Reading a minibinder's interface with cyclic pyranopterin monophosphate synthase

The target is cyclic pyranopterin monophosphate synthase, an enzyme of molybdenum cofactor biosynthesis.

Target sequence: MSDLAPKLTHLNDAGQPAMVNVGGKAVTARVARARARVRLGADIVALVQAGDLPTRKGPVFQTAIIAGVMAAKKTADLIPLCHPLGLDDCQVSIEVLPPDSLLIECTARVTGKTGIEMEALTGASVAALTVYDMCKAMSHNIVIEEIRLLEKTGGKSDFHHQD

The starting design, a minibinder of 88 residues: MKKEKRYVITLTVGFPKEEKESKSSSGDEIIAKAQGTLIKAAEANEVAKKARKSLKKLLKKFRKKYGLKDKDKVEASYSIKELEEEEN

Folding the sequences together gives this model.
Amino acid sequence: MSDLAPKLTHLNDAGQPAMVNVGGKAVTARVARARARVRLGADIVALVQAGDLPTRKGPVFQTAIIAGVMAAKKTADLIPLCHPLGLDDCQVSIEVLPPDSLLIECTARVTGKTGIEMEALTGASVAALTVYDMCKAMSHNIVIEEIRLLEKTGGKSDFHHQD
Amino acid sequence: MKKEKRYVITLTVGFPKEEKESKSSSGDEIIAKAQGTLIKAAEANEVAKKARKSLKKLLKKFRKKYGLKDKDKVEASYSIKELEEEEN
């Protein structure tokens, strides 16, 4: 059995012939998912009500989610070597990780020639920064402990993070 | 035909134990989740319908994840925000 030849790189994931441009990558459906973890402290987490965290600046989870979605769409404005992309889909979630933390995830989808891991990372990062900003009056000990890529698919190589 | 607009649908679900019980018991956990999704739609009623359907799915998944039964009071809601156009 031979594993030779770039010739096999002209097939799509279903094994069918794909249109190939000289010097270009195939257009595919691409997905990336990133995570941020924020330690707020148990006192702040205890203030969560009805699925959100109320503050004088507004509801924290909803506000951070919107900020994350908007930032993912504007990644090229923030990260100089990223090209503008039209996202097909973007989802941001925030979940309480008892007793003192929040877990933020951003999943982005596009149909195109470039990966979107930076869009997912940017979305998770800006959501985390928004949480920090809205809660900073209550604590000087807030830490964004981790921002990482969890998954990317649809490019040259897929990636799935193992805990 | 109609120009599509972009929205964020935000869903929130939480299991807030009664305050007195939660405060009288050291170590009670707060469980809550919020989730937002970008939606493109031509008509606002499509967005509202999607939001209600998505909330039911999230609530069902949330109850299963945390082993919550019908007697457990879970609060759930959604909101919809229209995003401004990007062209400048």

The site combines a target strand running from Asp89 to Val96, a helix face bearing Phe61, Gln62, Ile65, Ile66, Val69 and Lys73, and a helix end and loop around Val45 to Asp52. The binder's second strand pairs with the target strand, while its first and third strands reach the helix and loop.

All structures and outcomes here are computed, and none has been checked by experiment. Each candidate adds a mutation to the best design so far and is judged against that design. Mutations are always in the binder.

Candidate 1. Thr37, on the binder's second strand, hydrogen-bonds to the target's Gln91. Can asparagine do the same job in p.Thr37Asn? Result: The mutation is expected to hurt badly, and the starting design stays. No reliable binding pose emerges, so there are no new contacts to read. Asparagine generally favors strands less than threonine does, but that is only a possible explanation.

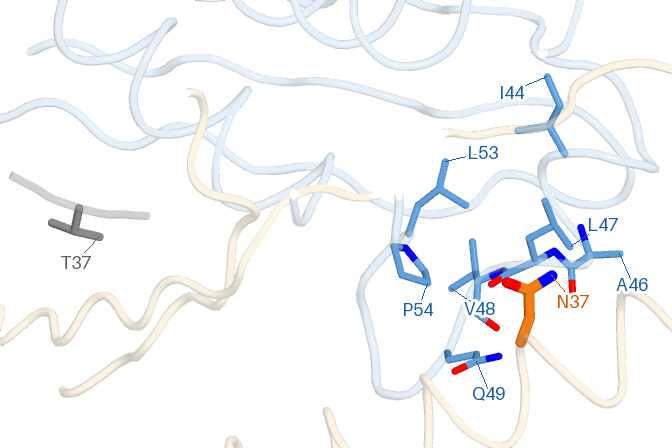
The p.Thr37Asn variant laid onto the earlier pose near target Ile44, Ala46, Leu47 and Val48, with the old side chain gray, the new one orange and target residues blue. Dashes in these pictures mark polar contacts in a single prediction; the text follows the consensus of the predictions, so the two can differ.

Candidate 2. Glu86 sits in a binder loop and only grazes the target's Lys73. What happens when p.Glu86Gly removes its side chain? Result: The change is predicted to be harmless, with no real gain, and is not kept. Gly86 has no lasting contact with the target, which suggests that the glutamate contributes little.

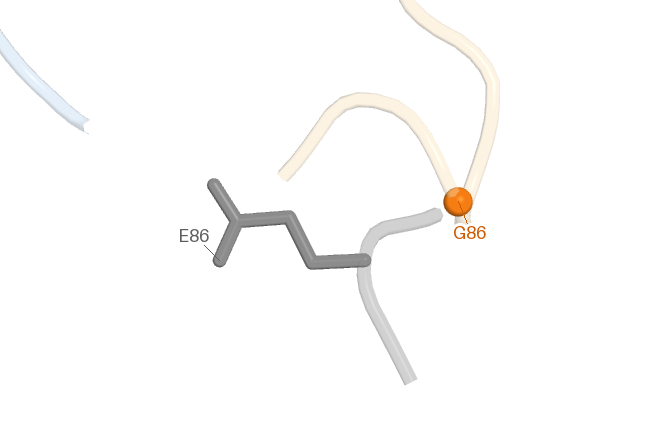
The site of p.Glu86Gly, with the old binder laid onto the new pose and no target residue close enough to draw.

Candidate 3. Arg6, on the first strand, lies close to the target's Lys73, and both are positively charged. How does the design respond to p.Arg6Glu? Result: This mutation is expected to help, and it becomes part of the best design so far. Glu6 forms a salt bridge with Lys73, so the likely reason is that attraction replaces repulsion. Nearby, binder Leu38 gains contact with target Cys90, and binder Lys40 hydrogen-bonds to the backbone of target Leu87.

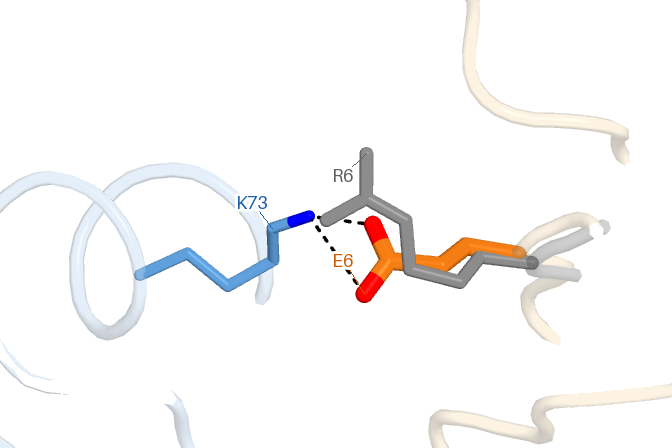
A close view of p.Arg6Glu beside the target's Lys73.

Candidate 4. With Glu6 in place, Thr37 still hydrogen-bonds to the target's Gln91. How does p.Thr37Asn fare in this setting? Result: Once more it is predicted to be very harmful, and it is dropped. The binder has no trustworthy placement on the target, so the contacts cannot show what goes wrong.

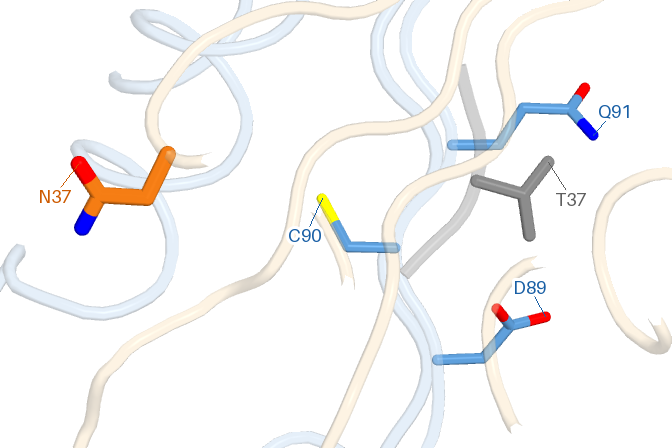
The p.Thr37Asn variant laid onto the earlier pose, beside target Asp89, Cys90 and Gln91.

Candidate 5. Val8, on the first strand, rests against Ile66 and Val69 of the target helix. What does a longer hydrophobic side chain do in p.Val8Leu? Result: The prediction is neutral, and valine stays. Leu8 touches Ile66 but not Val69. Binder Thr10 and Ser79 lose their contacts with target Gln62, and binder Lys81 leaves Ile66. That these losses cost so little suggests some slack along this helix.

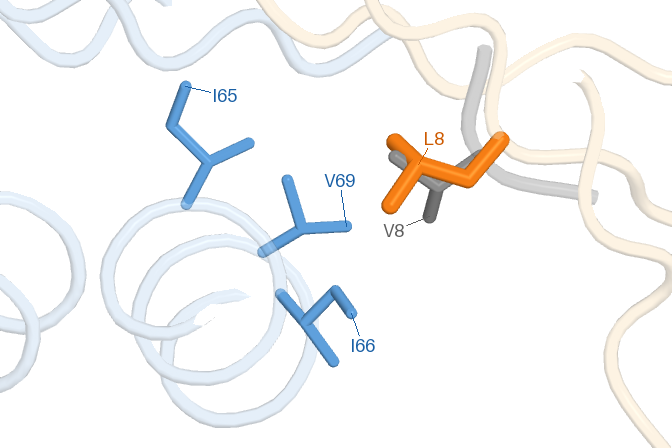
A close view of p.Val8Leu with target Ile65, Ile66 and Val69.

Candidate 6. Asp28, in a binder loop, just brushes the target's Pro98 and Pro99. Does its charge matter, given that p.Asp28Asn removes it while keeping the shape? Result: The swap is expected neither to help nor to hurt, and is left behind. Asn28 makes no stable contact, although its neighbor Glu29 now leans on target Pro98. The charge seems unimportant at this edge.

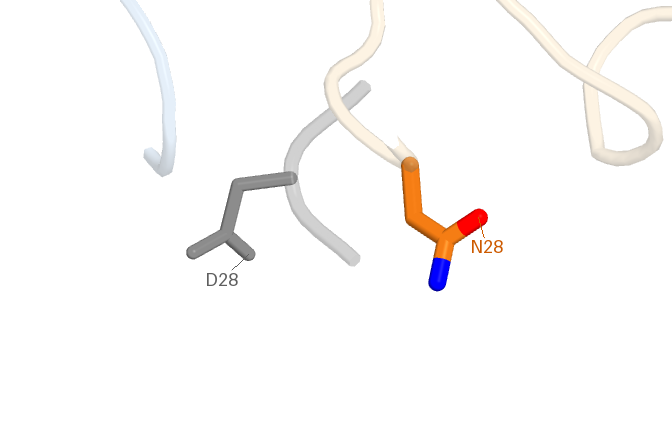
The site of p.Asp28Asn, with the old binder laid onto the new pose and no target residue in range.

Candidate 7. Lys40, on the second strand, hydrogen-bonds to the backbone of the target's Leu87. What follows from p.Lys40Met, which keeps a long side chain but makes it nonpolar? Result: A large loss is predicted, so lysine stays. Met40 has no settled target contact, the binder shifts position, and its Ile30 parts from target Val45. Methionine cannot donate a side-chain hydrogen bond, so the mutation may remove an anchor at this end of the strand.

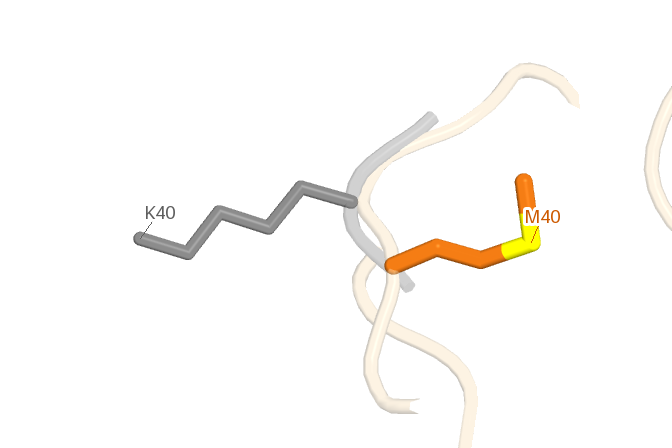
The site of p.Lys40Met, with the old binder laid onto the new pose and no target residue near enough to show.

Candidate 8. Thr37 offers a small polar side chain to the target's Gln91. What if p.Thr37Trp puts a large aromatic ring there? Result: Tryptophan is expected to hurt severely and is not adopted. No dependable pose is found. The ring may be too bulky beside the paired strands, though size alone would not account for the earlier results with asparagine.

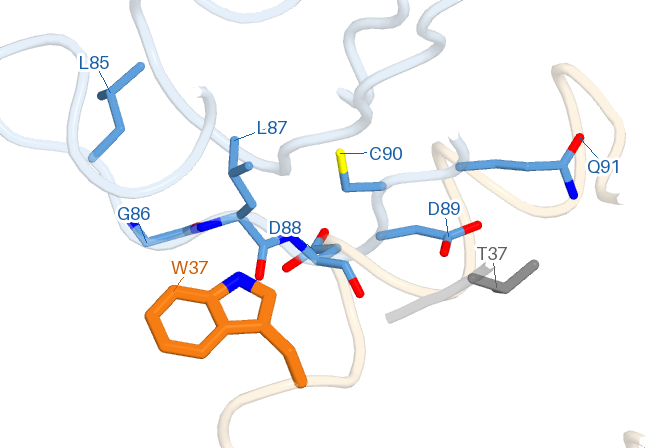
The p.Thr37Trp variant laid onto the earlier pose, along target residues Leu85 to Gln91.

Candidate 9. Lys33, on the second strand, lies against the target's Glu95. How does an uncharged aromatic residue compare in p.Lys33Tyr? Result: It is predicted to be harmless but no better, and Lys33 remains. Tyr33 keeps the Glu95 contact and also reaches Ser93. Either long side chain can apparently lie across the target strand, and a positive charge does not seem essential here.

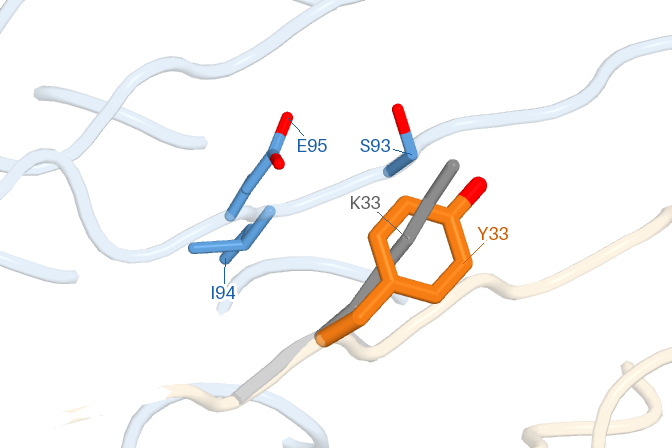
A close view of p.Lys33Tyr with target Ser93, Ile94 and Glu95.

Candidate 10. Ala34, in the middle of the second strand, touches the target's Phe61 and pairs backbone to backbone with Ile94. What is the effect of p.Ala34Pro? Result: The mutation is predicted to be strongly harmful and is discarded. Pro34 retains a backbone bond to Ile94 and presses on Phe61, Ile65 and Ile94. However, binder Gln35 and Thr37 lose touch with target Gln91, and binder Tyr66 loses its hydrogen bond to Glu95. Proline is bulkier than alanine and lacks a backbone NH, so it probably distorts the strand pairing.

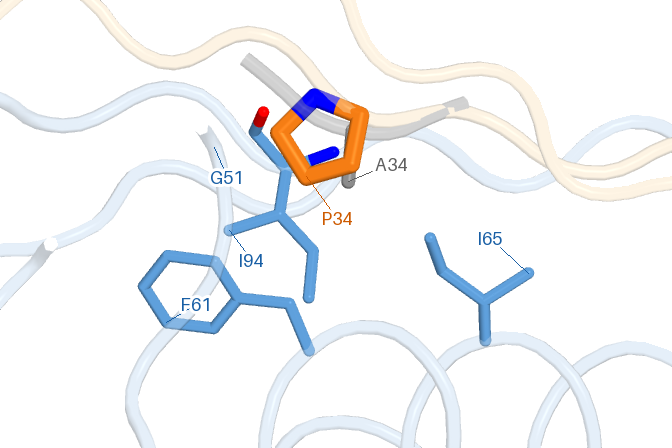
A close view of p.Ala34Pro with target Gly51, Phe61, Ile65 and Ile94.

Candidate 11. Leu38, on the second strand, nestles against the target's Val69, Lys73 and Cys90, and its backbone bonds to that of Cys90. How does the more flexible side chain of p.Leu38Met fit? Result: Methionine is expected to hurt, plainly though not drastically, so leucine stays. Met38 keeps Val69, Lys73 and the backbone bond, but trades packing against Cys90 for Leu87 and Asp89. Binder Lys20 also gains a hydrogen bond to the backbone of target Ala46. Branched leucine probably fills the space between helix and strand more snugly.

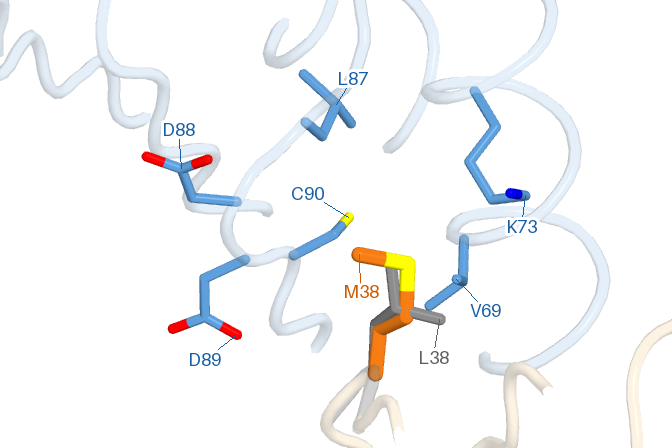
A close view of p.Leu38Met with target Val69, Lys73 and Leu87 to Cys90.

Candidate 12. Pro16, on the first strand, makes no persistent contact with the target. What does p.Pro16Asn do from there? Result: It is predicted to be helpful and joins Glu6 in the best design so far. Asn16 has no persistent contact either. Binder Glu75 gains a hydrogen bond to the backbone of target Ala50, while binder Ile30 loses contact with Val45 and Val96. These changes do not clearly explain the gain, although replacing proline may let the binder's strand settle more comfortably.

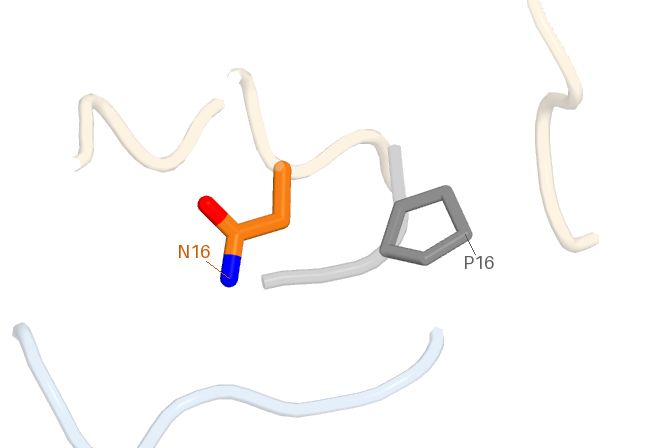
The site of p.Pro16Asn, with no target residue close enough to draw.

Candidate 13. Ala34 points its methyl group at the target's Phe61 while its backbone pairs with Ile94. How does a larger, strand-favoring residue do in p.Ala34Ile? Result: The prediction is that it hurts a great deal, and alanine remains. Ile34 keeps the backbone bond and touches Gly51, Phe61 and Ile65, and binder Glu29 and Ile31 reach target Pro98. Yet binder Ala32 leaves Gly51, Lys33 leaves Glu95, and Glu75 loses its bond to Ala50. As with proline, extra bulk here seems to pry neighboring contacts apart.

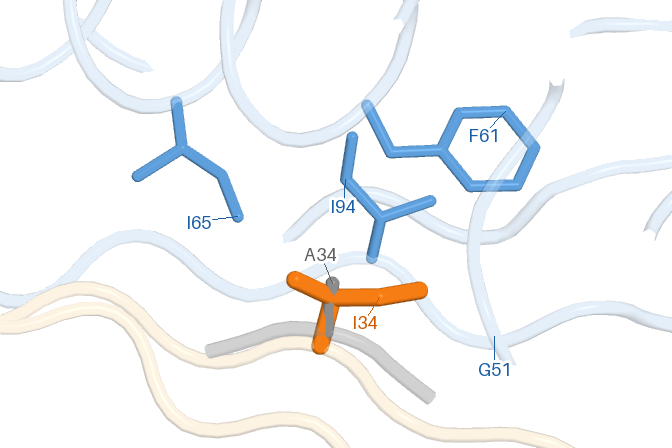
A close view of p.Ala34Ile with target Gly51, Phe61, Ile65 and Ile94.

Candidate 14. Lys17, on the first strand, has no sustained contact with the target. What comes of making it hydrophobic with p.Lys17Leu? Result: This change is predicted to be very harmful and is not carried forward. Leu17 also stays clear of the target, yet the binder's pose moves. The contacts give no explanation, and an effect on the binder's own shape is only a guess.

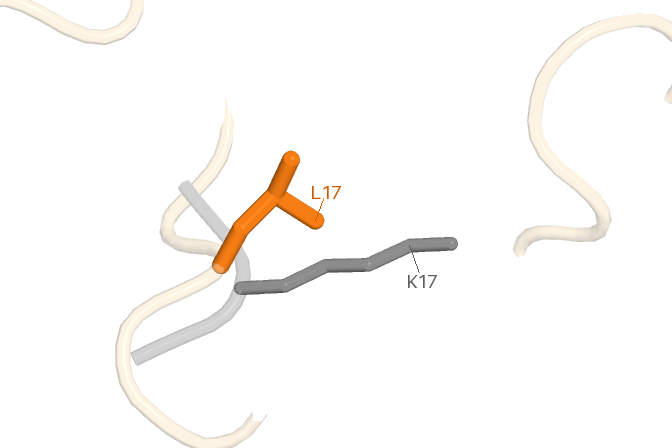
The site of p.Lys17Leu, with the old binder laid onto the new pose and no target residue within reach.

Candidate 15. Thr10, on the first strand, sits against the target's Gln62. What changes when p.Thr10Ile keeps the branching but removes the hydroxyl? Result: Little changes, as the mutation is predicted to be harmless without helping, and Thr10 stays. Ile10 touches Gln62 and Ile66, while binder Val8 gives up Ile66. The packing appears to be redistributed with no net gain.

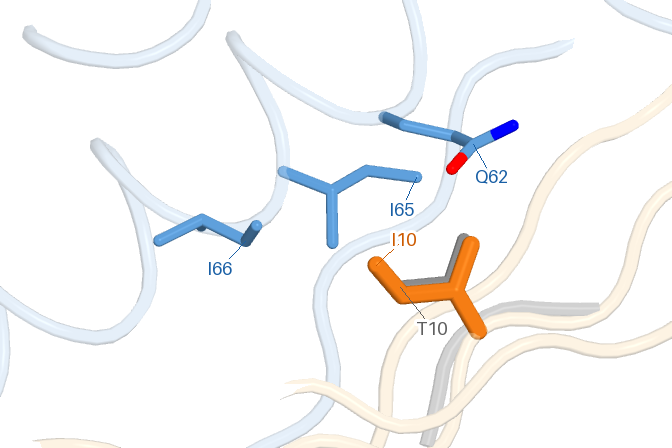
A close view of p.Thr10Ile with target Gln62, Ile65 and Ile66.

Candidate 16. The best design so far now carries Glu6 and Asn16, and its Thr37 still hydrogen-bonds to the target's Gln91. What does p.Thr37Asn do here? Result: This time it is predicted to be harmless, though it brings no advantage and is not kept. Asn37 hydrogen-bonds to Gln91 and lies against it, so asparagine can fill this role. Asn16 may make the design more tolerant, or the earlier losses may partly reflect an unstable prediction.

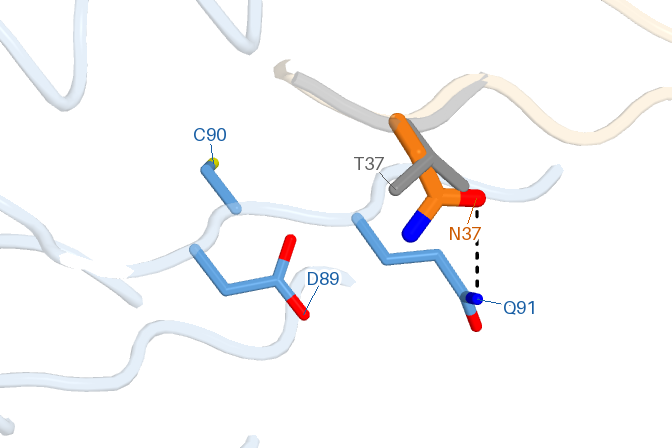
A close view of p.Thr37Asn with target Asp89, Cys90 and Gln91.

Candidate 17. Lys81, on the third strand, leans on the target's Ile66. How does the shorter, nonpolar side chain of p.Lys81Val compare? Result: No real difference is expected, and lysine is retained. Val81 also touches Ile66, and binder Glu29 picks up contact with target Pro98. The lysine probably contributes through its hydrocarbon stem, for which valine can stand in.

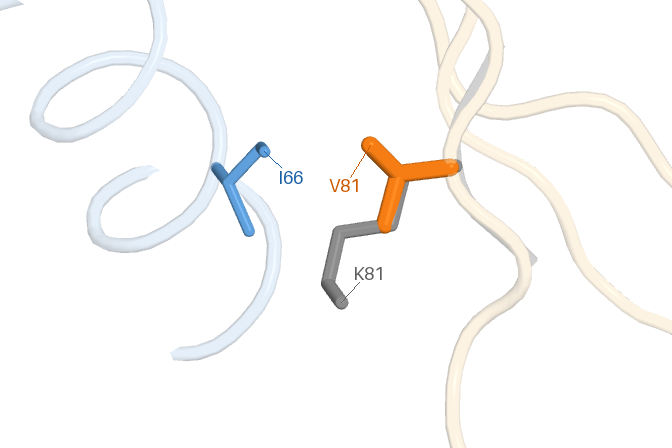
A close view of p.Lys81Val beside the target's Ile66.

Candidate 18. Leu38 contacts the target's Val69 and Cys90 as well as the positively charged Lys73. What does a negative charge do there in p.Leu38Glu? Result: Glutamate is expected to hurt greatly and is rejected. No credible pose remains. Any attraction to Lys73 is probably outweighed by the cost of losing leucine's fit and placing a charge against nonpolar side chains.

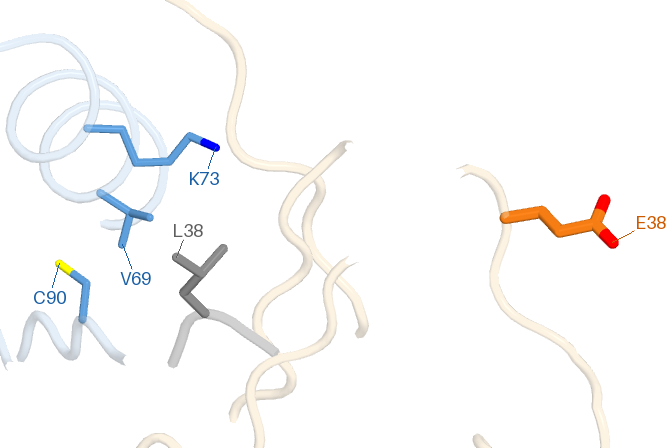
The p.Leu38Glu variant laid onto the earlier pose, beside target Val69, Lys73 and Cys90.

The best design overall is candidate 12, which carries p.Arg6Glu + p.Pro16Asn. It is predicted to bind better than the starting design, and its interface is modelled with confidence.

Final sequence: MKKEKEYVITLTVGFNKEEKESKSSSGDEIIAKAQGTLIKAAEANEVAKKARKSLKKLLKKFRKKYGLKDKDKVEASYSIKELEEEEN

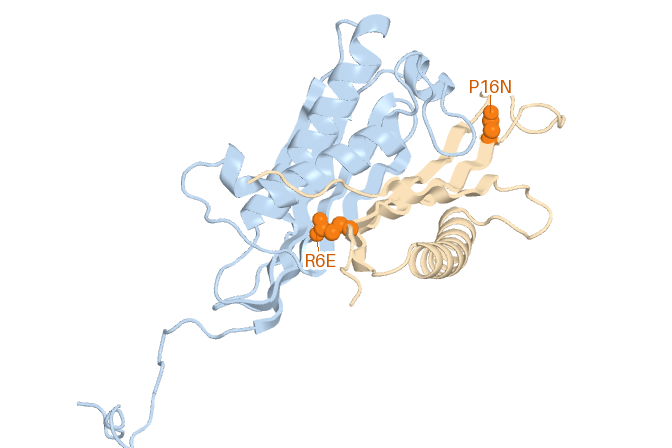
The whole final complex, with the target pale blue, the binder pale orange and the side chains of Glu6 and Asn16 as orange spheres.

What does this target want from a binder? The predictions favor an undisturbed strand pairing, in which binder Ala32, Ala34, Gly36 and Leu38 bond through their backbones to target Val96, Ile94, Val92 and Cys90. Along that strand, they favor a small residue at 34 facing Phe61, leucine at 38 against Val69 and Cys90, and a hydrogen-bond donor such as lysine at 40 for the Leu87 backbone. Position 37 suits a small polar partner for Gln91, with threonine more dependable than asparagine. On the first strand, an acidic residue at 6 complements target Lys73.

Binder positions 8, 10 and 81 cover the target helix and tolerate the nonpolar replacements tried, while 33 accepts tyrosine. Binder Lys65 and Tyr66 engage target Glu95, and Glu75 meets Ala50, but these go untested. Away from direct contact, the predictions prefer asparagine to proline at 16 and lysine to leucine at 17, for unclear reasons. They argue against arginine at 6, bulk or proline at 34, tryptophan at 37, methionine or glutamate at 38, and methionine at 40.